# Fitting a helical minibinder to a nucleotidyltransferase surface

This site, on a nucleotidyltransferase domain-containing protein from a Trueperaceae bacterium, mixes aromatic and aliphatic side chains with acids and bases. A binder has to cover the greasy parts without stranding the charges away from water or a partner. Structures and outcomes here all come from computation, so every binding effect is predicted, not measured.

Target: MTGEQLERLRDVFARYEEVAGVWLFGSHARGTERARSDVDLAIDPADRTGTGARSRKLDMLTDLVGAGFEDVDLVVLDSVDPVLRFEAIGPNVLVFAAPGYDPAEAFVQALRYYDDTAPLRARIREAYYARLLADDG

Starting binder, 77 residues: QEFLEDLDEEEEEQFEEAKEALYELAKEYFKKYFSSGNPPKVFYAAKKLIKFIYEYPRNKGDVTPEIVEEEFKKYFQ

Co-folded model of the target and the binder:
């Protein structure tokens, strides 16, 4: 994505107080895009429920078309999907940050959430308990 | 909570210290590479380090912040 394209995206999202941050993810973030129709944008909403940002989604898509982004998938991140949040922020391609948005803190919080729910932690806990039960034997 | 209840206080403390060290390193490197344009390594390194911390051999002693830092930095050389 070019610097000119990024400026146009920022100008669109700056109109919306419901938007705290916007991250590019998917094939465009990985550099494997085939067409512009696969632009995946994730909104980190100002209100963690995402209700405000969702209510403005059609307006944002309309403005994005007017800015030359005709095939954008726009996702609103909420507080209930730590895996999606981490995968959307993980490529670390920030498109927009409202005043006061700290992208490094957003990344670390997504990482903490991901770690807290990681299957590896659960597997380690299970293995530890299996050893304890065998020792009690 | 049950996992921590089955560890002594020293073991619980080492895991928490190691994880906090990782989170601080990830934040530091995120900021460093965010401005310079190659941040995907931070995401990958953080995922690997979570696994590294939990798999660190018990017979090699504690997984310390210093060990976490040494391992994390390998992804950026």
């Amino acid at each position: 994505m070019t610097g000119e394209q990024l400026e146009r995206l920022r100008d669109v999202f700056a109109r919306y107080e419901e938007v705290a941050g916007v991250w590019l993810f998917g094939s465009h973030a990985r550099g494997t895009e085939r067409a512009r129709s696969d632009v995946d944008l994730a909104i980190d909403p100002a209100d963690r429920t995402g209700t405000g940002a969702r209510s403005r989604k059609l307006d944002m898509l309309t403005d994005l078309v007017g800015a030359g982004f005709e095939d954008v998938d726009l996702v609103v991140l909420d507080s209930v999907d730590p895996v999606l949040r981490f995968e959307a922020i993980g490529p670390n391609v920030l498109v927009f940050a409202a005043p006061g948005y700290d992208p490094a803190e957003a990344f670390v919080q997504a990482l903490r959430y991901y770690d807290d729910t990681a299957p590896l932690r659960a597997r380690i806990r299970e293995a530890y308990y299996a050893r304890l039960l065998a020792d009690d034997g | 909570q049950e996992f921590l209840e089955d560890l002594d206080e020293e073991e619980e403390e080492q895991f928490e210290e190691a994880k906090e060290a990782l989170y601080e390193l990830a934040k530091e490197y995120f900021k460093k590479y965010f401005s310079s344009g190659n941040p995907p390594k931070v995401f990958y390194a953080a995922k690997k380090l979570i696994k590294f911390i939990y798999e660190y051999p018990r017979n090699k002693g504690d997984v310390t912040p210093e060990i976490v830092e040494e391992e994390f930095k390998k992804y950026f050389q």

Each candidate is built from the current lead, initially the starting binder, and compared with it. Mutations are always in the binder, and their contact partners belong to the target.

## Leu7Val and Phe30Thr

Leu7Val with Phe30Thr scores below the starting binder. Phe30, in helix 2, covers target Trp23, Asn92, Pro103, Ala104 and Phe107; threonine keeps only Phe107, and the binder shifts. Loop position 7 makes no lasting contact either way, so lost coverage is the likelier cause.

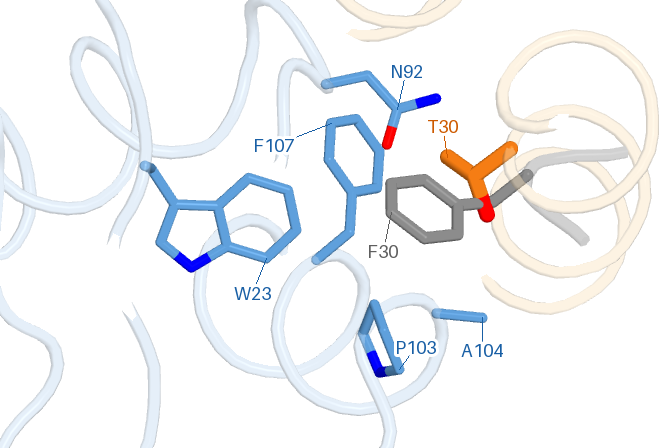
Phe30Thr by target Trp23, Asn92, Pro103, Ala104 and Phe107, with the old side chain gray, the new orange and target residues blue. Dashes in these pictures mark polar contacts in a single prediction; the text goes by what most predictions agree on, which may be fewer bonds.

## Glu20Met

Glu20Met scores about level with the current lead and is not kept. Helix 2 loses its salt bridge to target Arg112, methionine finds no partner, and the binder moves. That ion pair apparently contributes little.

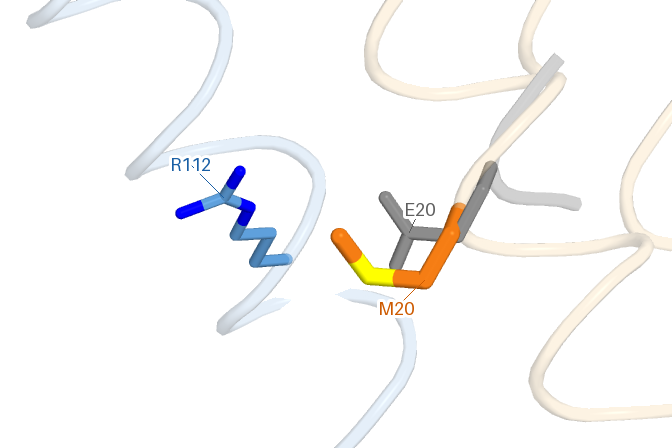
Glu20Met beside target Arg112.

## Phe3Met and Ile50Met

Together, Phe3Met and Ile50Met score below the current lead. Position 3, in helix 1, loses target Tyr128. In helix 3, Met50 retains Leu111 and Asp115 and adds Tyr114. Either the lost aromatic contact or methionine's flexibility could outweigh that extra reach.

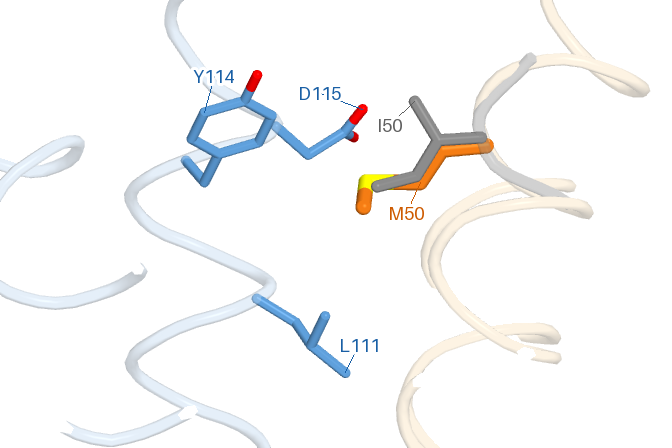
Ile50Met near target Leu111, Tyr114 and Asp115, with the old binder overlaid on the new pose.

## Phe3Trp, Lys19Thr and Phe34Met

Phe3Trp, Lys19Thr and Phe34Met leave the score roughly unchanged and are set aside. Trp3 misses target Tyr128, Thr19 cannot form lysine's salt bridge to Asp115, and Met34 keeps Pro103 but loses Leu94. The binder repositions, but the contacts don't explain why these losses cost so little.

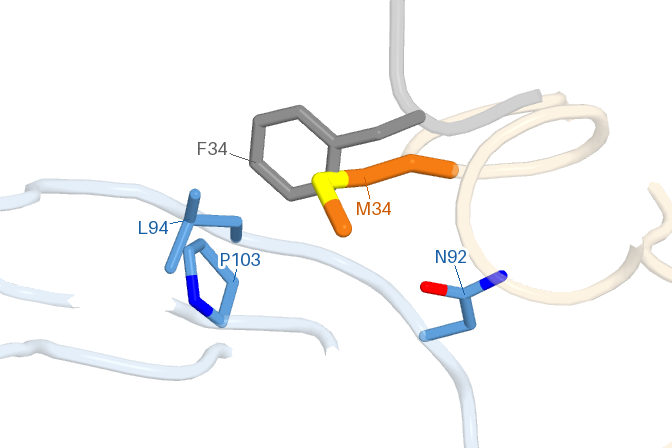
Phe34Met near target Asn92, Leu94 and Pro103.

## Tyr54Phe

Tyr54Phe scores far below the current lead. Tyr54, in helix 3, only grazes target Asp115, yet removing its hydroxyl leaves no reliably modelled complex. The hydroxyl may suit these polar surroundings, though so faint a contact hardly explains the drop.

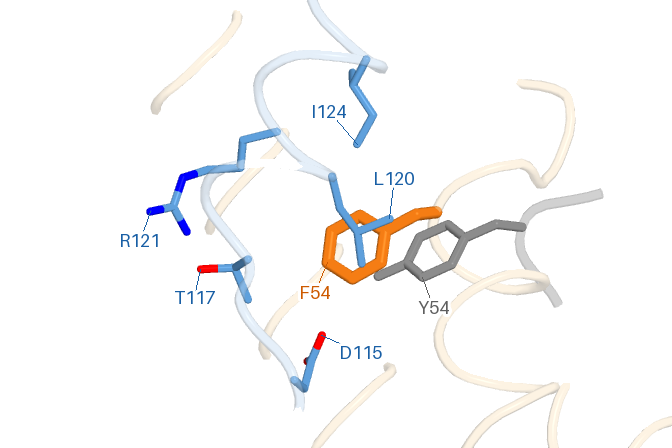
Tyr54Phe near target Asp115, Thr117, Leu120, Arg121 and Ile124.

## Pro39Met

Pro39Met scores above the starting binder and becomes the current lead. This helix 3 position trades a glancing contact with target Asn92 for one with Gly90. As the binder resettles, its Phe34 gains Trp23 and its Phe43 gains Pro91, while its Phe30 loses Trp23 and Asn92. The benefit probably comes from this rearrangement.

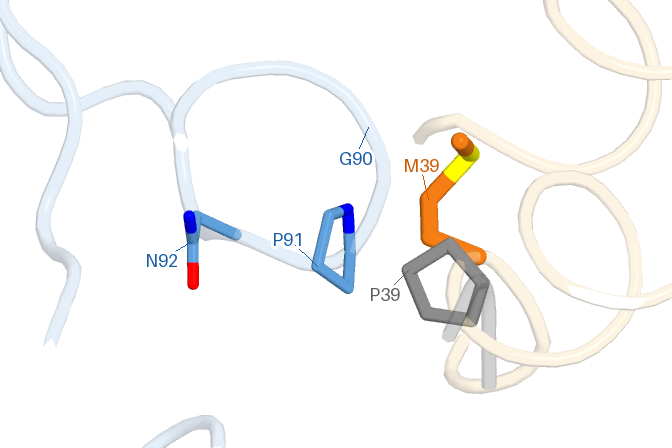
Pro39Met beside target Gly90, Pro91 and Asn92.

## Gln1Val and Lys47Arg

The Gln1Val and Lys47Arg candidate scores below the current lead. Terminal Val1 merely brushes target Arg123 and Glu126. Lys47, in helix 3, now has a salt bridge to Glu87, whereas arginine lies against Phe86 instead. Conserving charge does not conserve geometry, which may account for the decline.

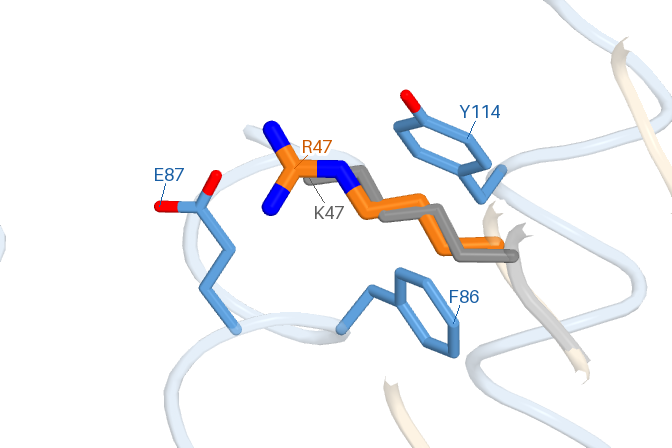
Lys47Arg with target Phe86, Glu87 and Tyr114.

## Lys27Tyr and Phe30Ala

Lys27Tyr plus Phe30Ala scores above the current lead, and both are carried forward. Lys27 has a salt bridge to target Glu105 and touches Val108; tyrosine spreads over Ala104, Glu105 and Val108 and hydrogen-bonds to Asp102. One helical turn along, Ala30 gives up Pro103 but keeps Ala104 and Phe107. Binder Met39 settles against Gly90, while binder Phe43 trades Gly90 for Phe107.

The new ring may compensate for the removed one, which would fit Thr30 faring poorly without it, but neither mutation is tested alone.

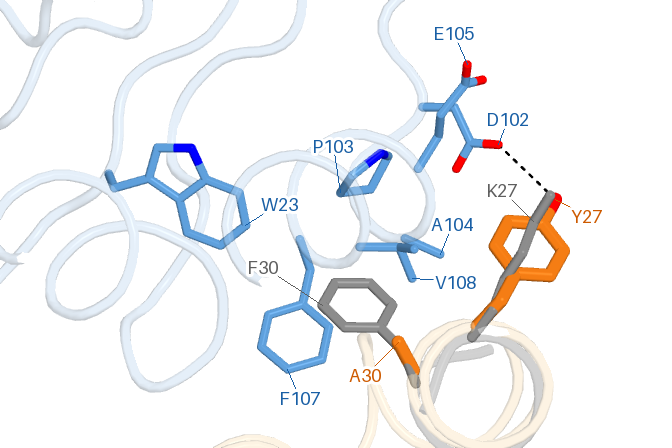
Lys27Tyr and Phe30Ala against target Trp23, Asp102, Pro103, Ala104, Glu105, Phe107 and Val108.

## Ala30Met and Ile50His

With Ala30Met and Ile50His, the score falls far below the current lead. Ala30 sits against target Ala104 and Phe107, and Ile50 against Leu111, Tyr114 and Asp115, but the candidate yields no trustworthy arrangement. Methionine might crowd neighboring Tyr27, or polar histidine might suit Leu111 poorly.

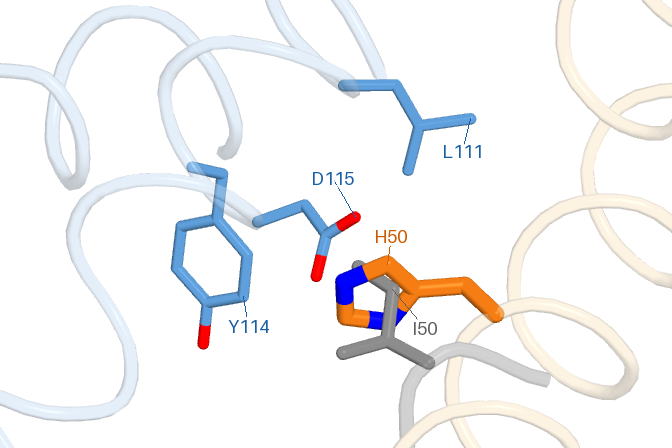
Ile50His near target Leu111, Tyr114 and Asp115.

## Phe3Trp, Glu12Val and Tyr27Trp

Phe3Trp, Glu12Val and Tyr27Trp score far below the current lead. Trp3 picks up target Ile124, and Val12 loses a marginal contact with Asp116. Trp27 keeps Ala104 and Val108 but loses Glu105 and the Asp102 hydrogen bond, a plausible cost. The binder slides toward Asn92, giving up contacts with Gly90, Pro91 and Asp115.

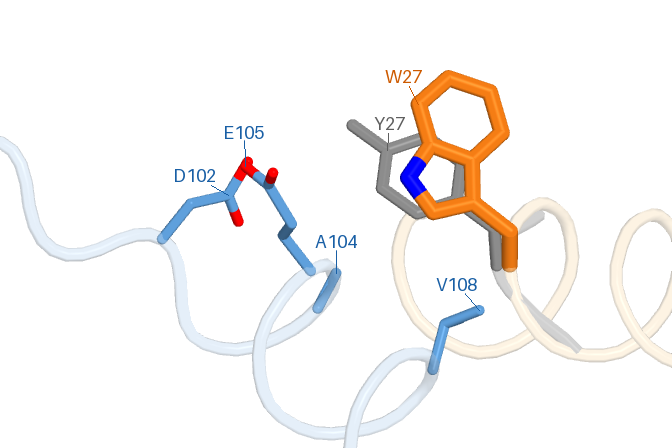
Tyr27Trp with target Asp102, Ala104, Glu105 and Val108.

## Leu4Trp, Met39Thr and Phe43Met

Combining Leu4Trp, Met39Thr and Phe43Met also scores far below the current lead. Position 4 stays unengaged. Thr39 abandons target Gly90 and Phe107 and just skims Asn92. Met43 keeps Phe86 and Phe107 but exchanges Glu87 and Pro91 for Gly90 and Leu111. The shifted binder also loses its Lys19 contact with Asp115. Weaker helix 3 packing seems the likeliest explanation.

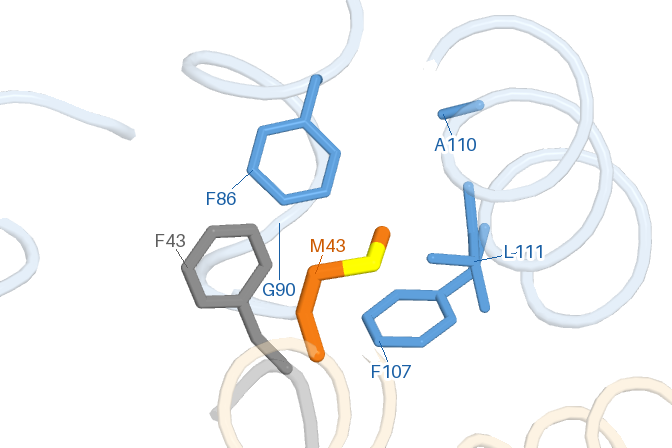
Phe43Met by target Phe86, Gly90, Phe107, Ala110 and Leu111, with the old binder overlaid on the new pose.

## Glu20Met, Tyr27Asn and Phe43Leu

Glu20Met, Tyr27Asn and Phe43Leu put the score far below the current lead. No dependable complex emerges. Glu20Met alone is neutral earlier, so suspicion falls on removing the two rings, which cover the target around Val108 and between Phe86 and Phe107.

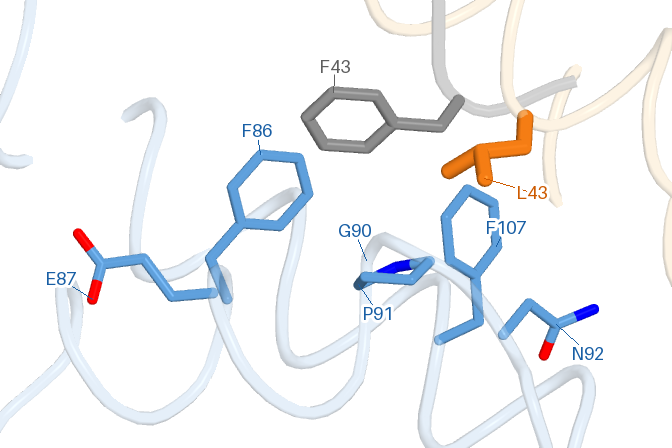
Phe43Leu near target Phe86, Glu87, Gly90, Pro91, Asn92 and Phe107.

## Phe3Glu, Glu12Arg and Glu20Asp

The score hardly moves with Phe3Glu, Glu12Arg and Glu20Asp, and the current lead stays. None of the new side chains holds a contact. Position 3 is already free, Glu12 only skims target Asp116, and the Arg112 salt bridge again looks dispensable.

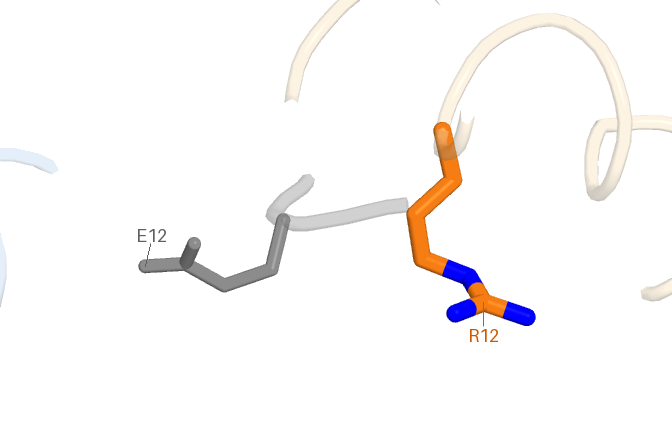
Glu12Arg, with the old binder overlaid on the new pose and no target residue near enough to draw.

## Gln1Ser

Gln1Ser scores on a par with the current lead and is not adopted. Neither side chain engages the target consistently, as might be expected at a loose terminus.

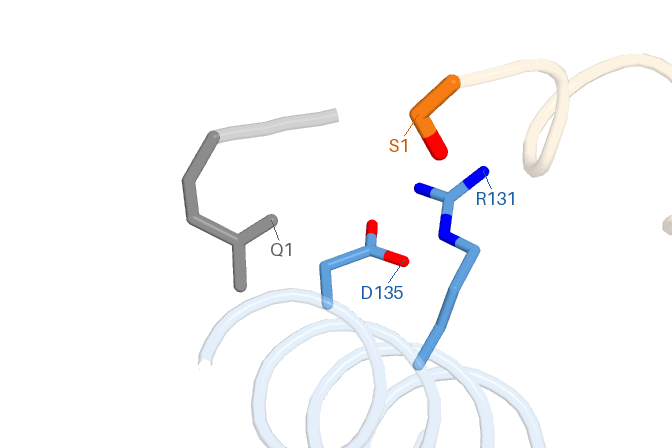
Gln1Ser near target Arg131 and Asp135, with the old binder overlaid on the new pose.

## Tyr33Gly, Phe43Tyr and Ile50Val

Tyr33Gly, Phe43Tyr and Ile50Val score above the current lead and together replace it. Position 33, in helix 2, has no target partner before or after. Tyr43 preserves the ring's contacts with target Phe86, Glu87, Pro91 and Phe107. The shorter Val50 releases Leu111 but keeps Tyr114 and Asp115.

The binder reseats, and its Phe34 leaves Leu94 for Gly90, Ala104 and Phe107. Trimming bulk may allow that fit, though no single mutation can take the credit.

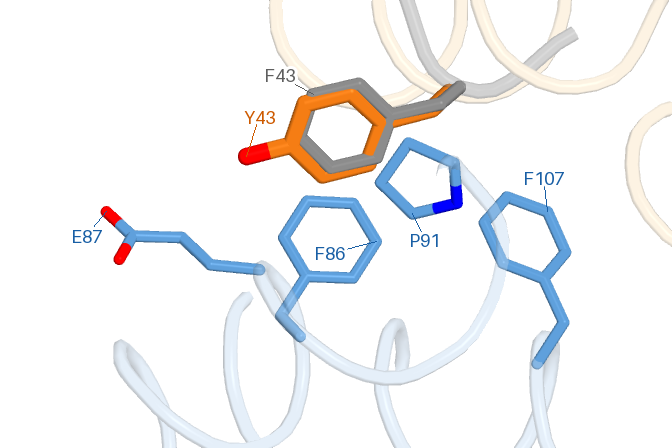
Phe43Tyr against target Phe86, Glu87, Pro91 and Phe107.

## Phe3Pro

Phe3Pro scores about even with the current lead and is left out. The binder moves, but neither residue holds on to the target, which probably explains the tolerance.

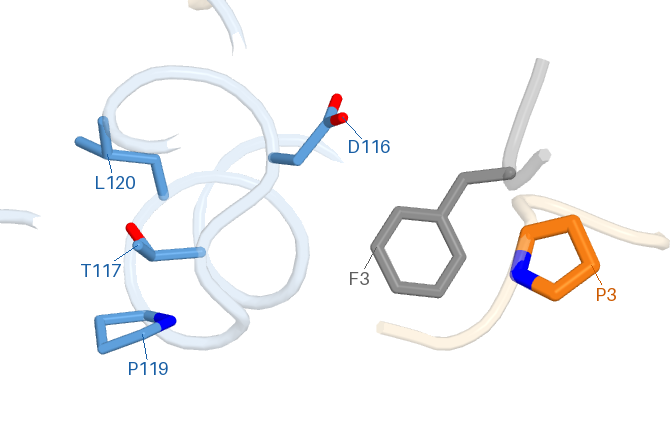
Phe3Pro near target Asp116, Thr117, Pro119 and Leu120.

## Pro40Glu, Lys74Glu and Tyr75Leu

Pro40Glu, Lys74Glu and Tyr75Leu come in below the current lead. Position 40, in helix 3, loses a light touch on target Pro91, while the two helix 4 positions never engage. Binder Lys19 also loses Asp115 and binder Tyr54 loses Ala122, suggesting an indirect effect through the fold.

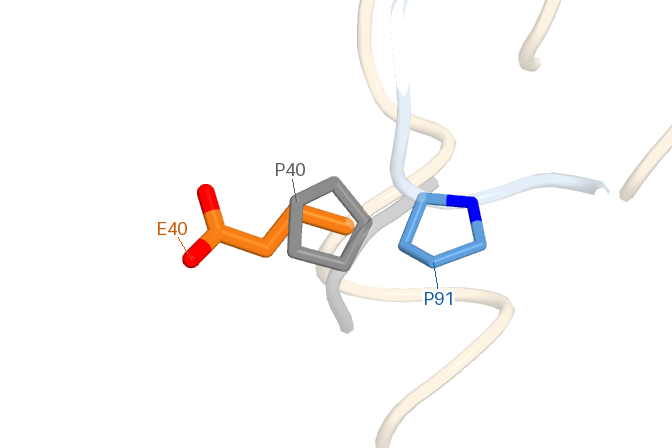
Pro40Glu beside target Pro91.

## Lys19Arg

Lys19Arg scores much the same as the current lead, which is retained. Arginine keeps lysine's contact with target Asp115 and adds salt bridges to Asp115 and Asp116, while binder Phe34 loses Gly90. That loss, or competition from water, may cancel any gain.

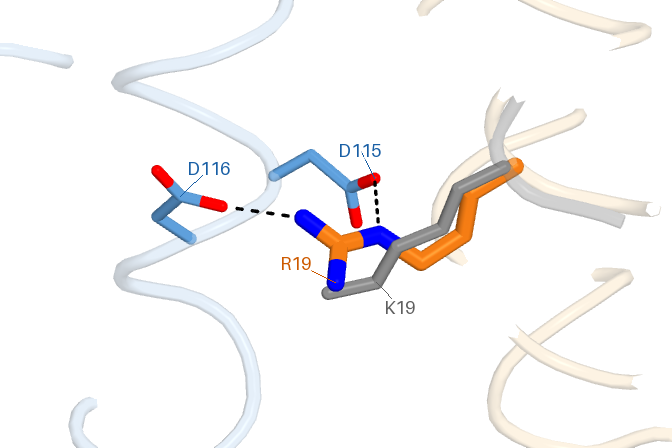
Lys19Arg with target Asp115 and Asp116.

## What this target wants from a binder

The best design carries Lys27Tyr, Phe30Ala, Tyr33Gly, Pro39Met, Phe43Tyr and Ile50Val. It scores far above the start, with a confidently predicted interface.

Its sequence: QEFLEDLDEEEEEQFEEAKEALYELAYEYAKKGFSSGNMPKVYYAAKKLVKFIYEYPRNKGDVTPEIVEEEFKKYFQ

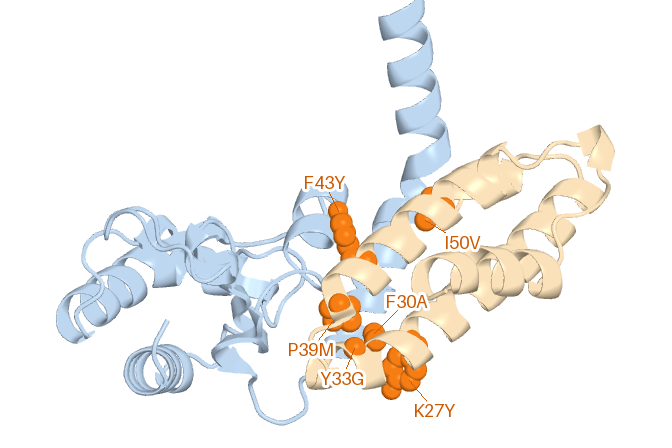
The whole final complex, with the target pale blue, the binder pale orange and side chains that differ from the start as orange spheres.

The predictions favor helices 2 and 3 enclosing target Phe107 with binder Ala30, Phe34, Met39, Val42 and Tyr43. Position 43 appears to need an aromatic ring, and position 39 suits a long nonpolar chain. Binder Tyr27 and Tyr23 pair ring packing with hydrogen bonds, to target Asp102 and Asp115 respectively. Alanine suits position 30 alongside Tyr27, and a compact, branched hydrophobe suits position 50. Binder Ala46 covers target Leu111, Lys47 meets Phe86 and Tyr114, and Leu4 and Tyr54 reach Pro119.

The clearest thing to avoid is removing the Tyr54 hydroxyl. Tryptophan or asparagine at 27, aliphatic residues at 43, methionine or histidine at 50 and arginine at 47 also look unfavorable, although each is seen only with other mutations. Salt bridges from positions 19 and 20, and side chains at 1 and 3, offer little predicted gain.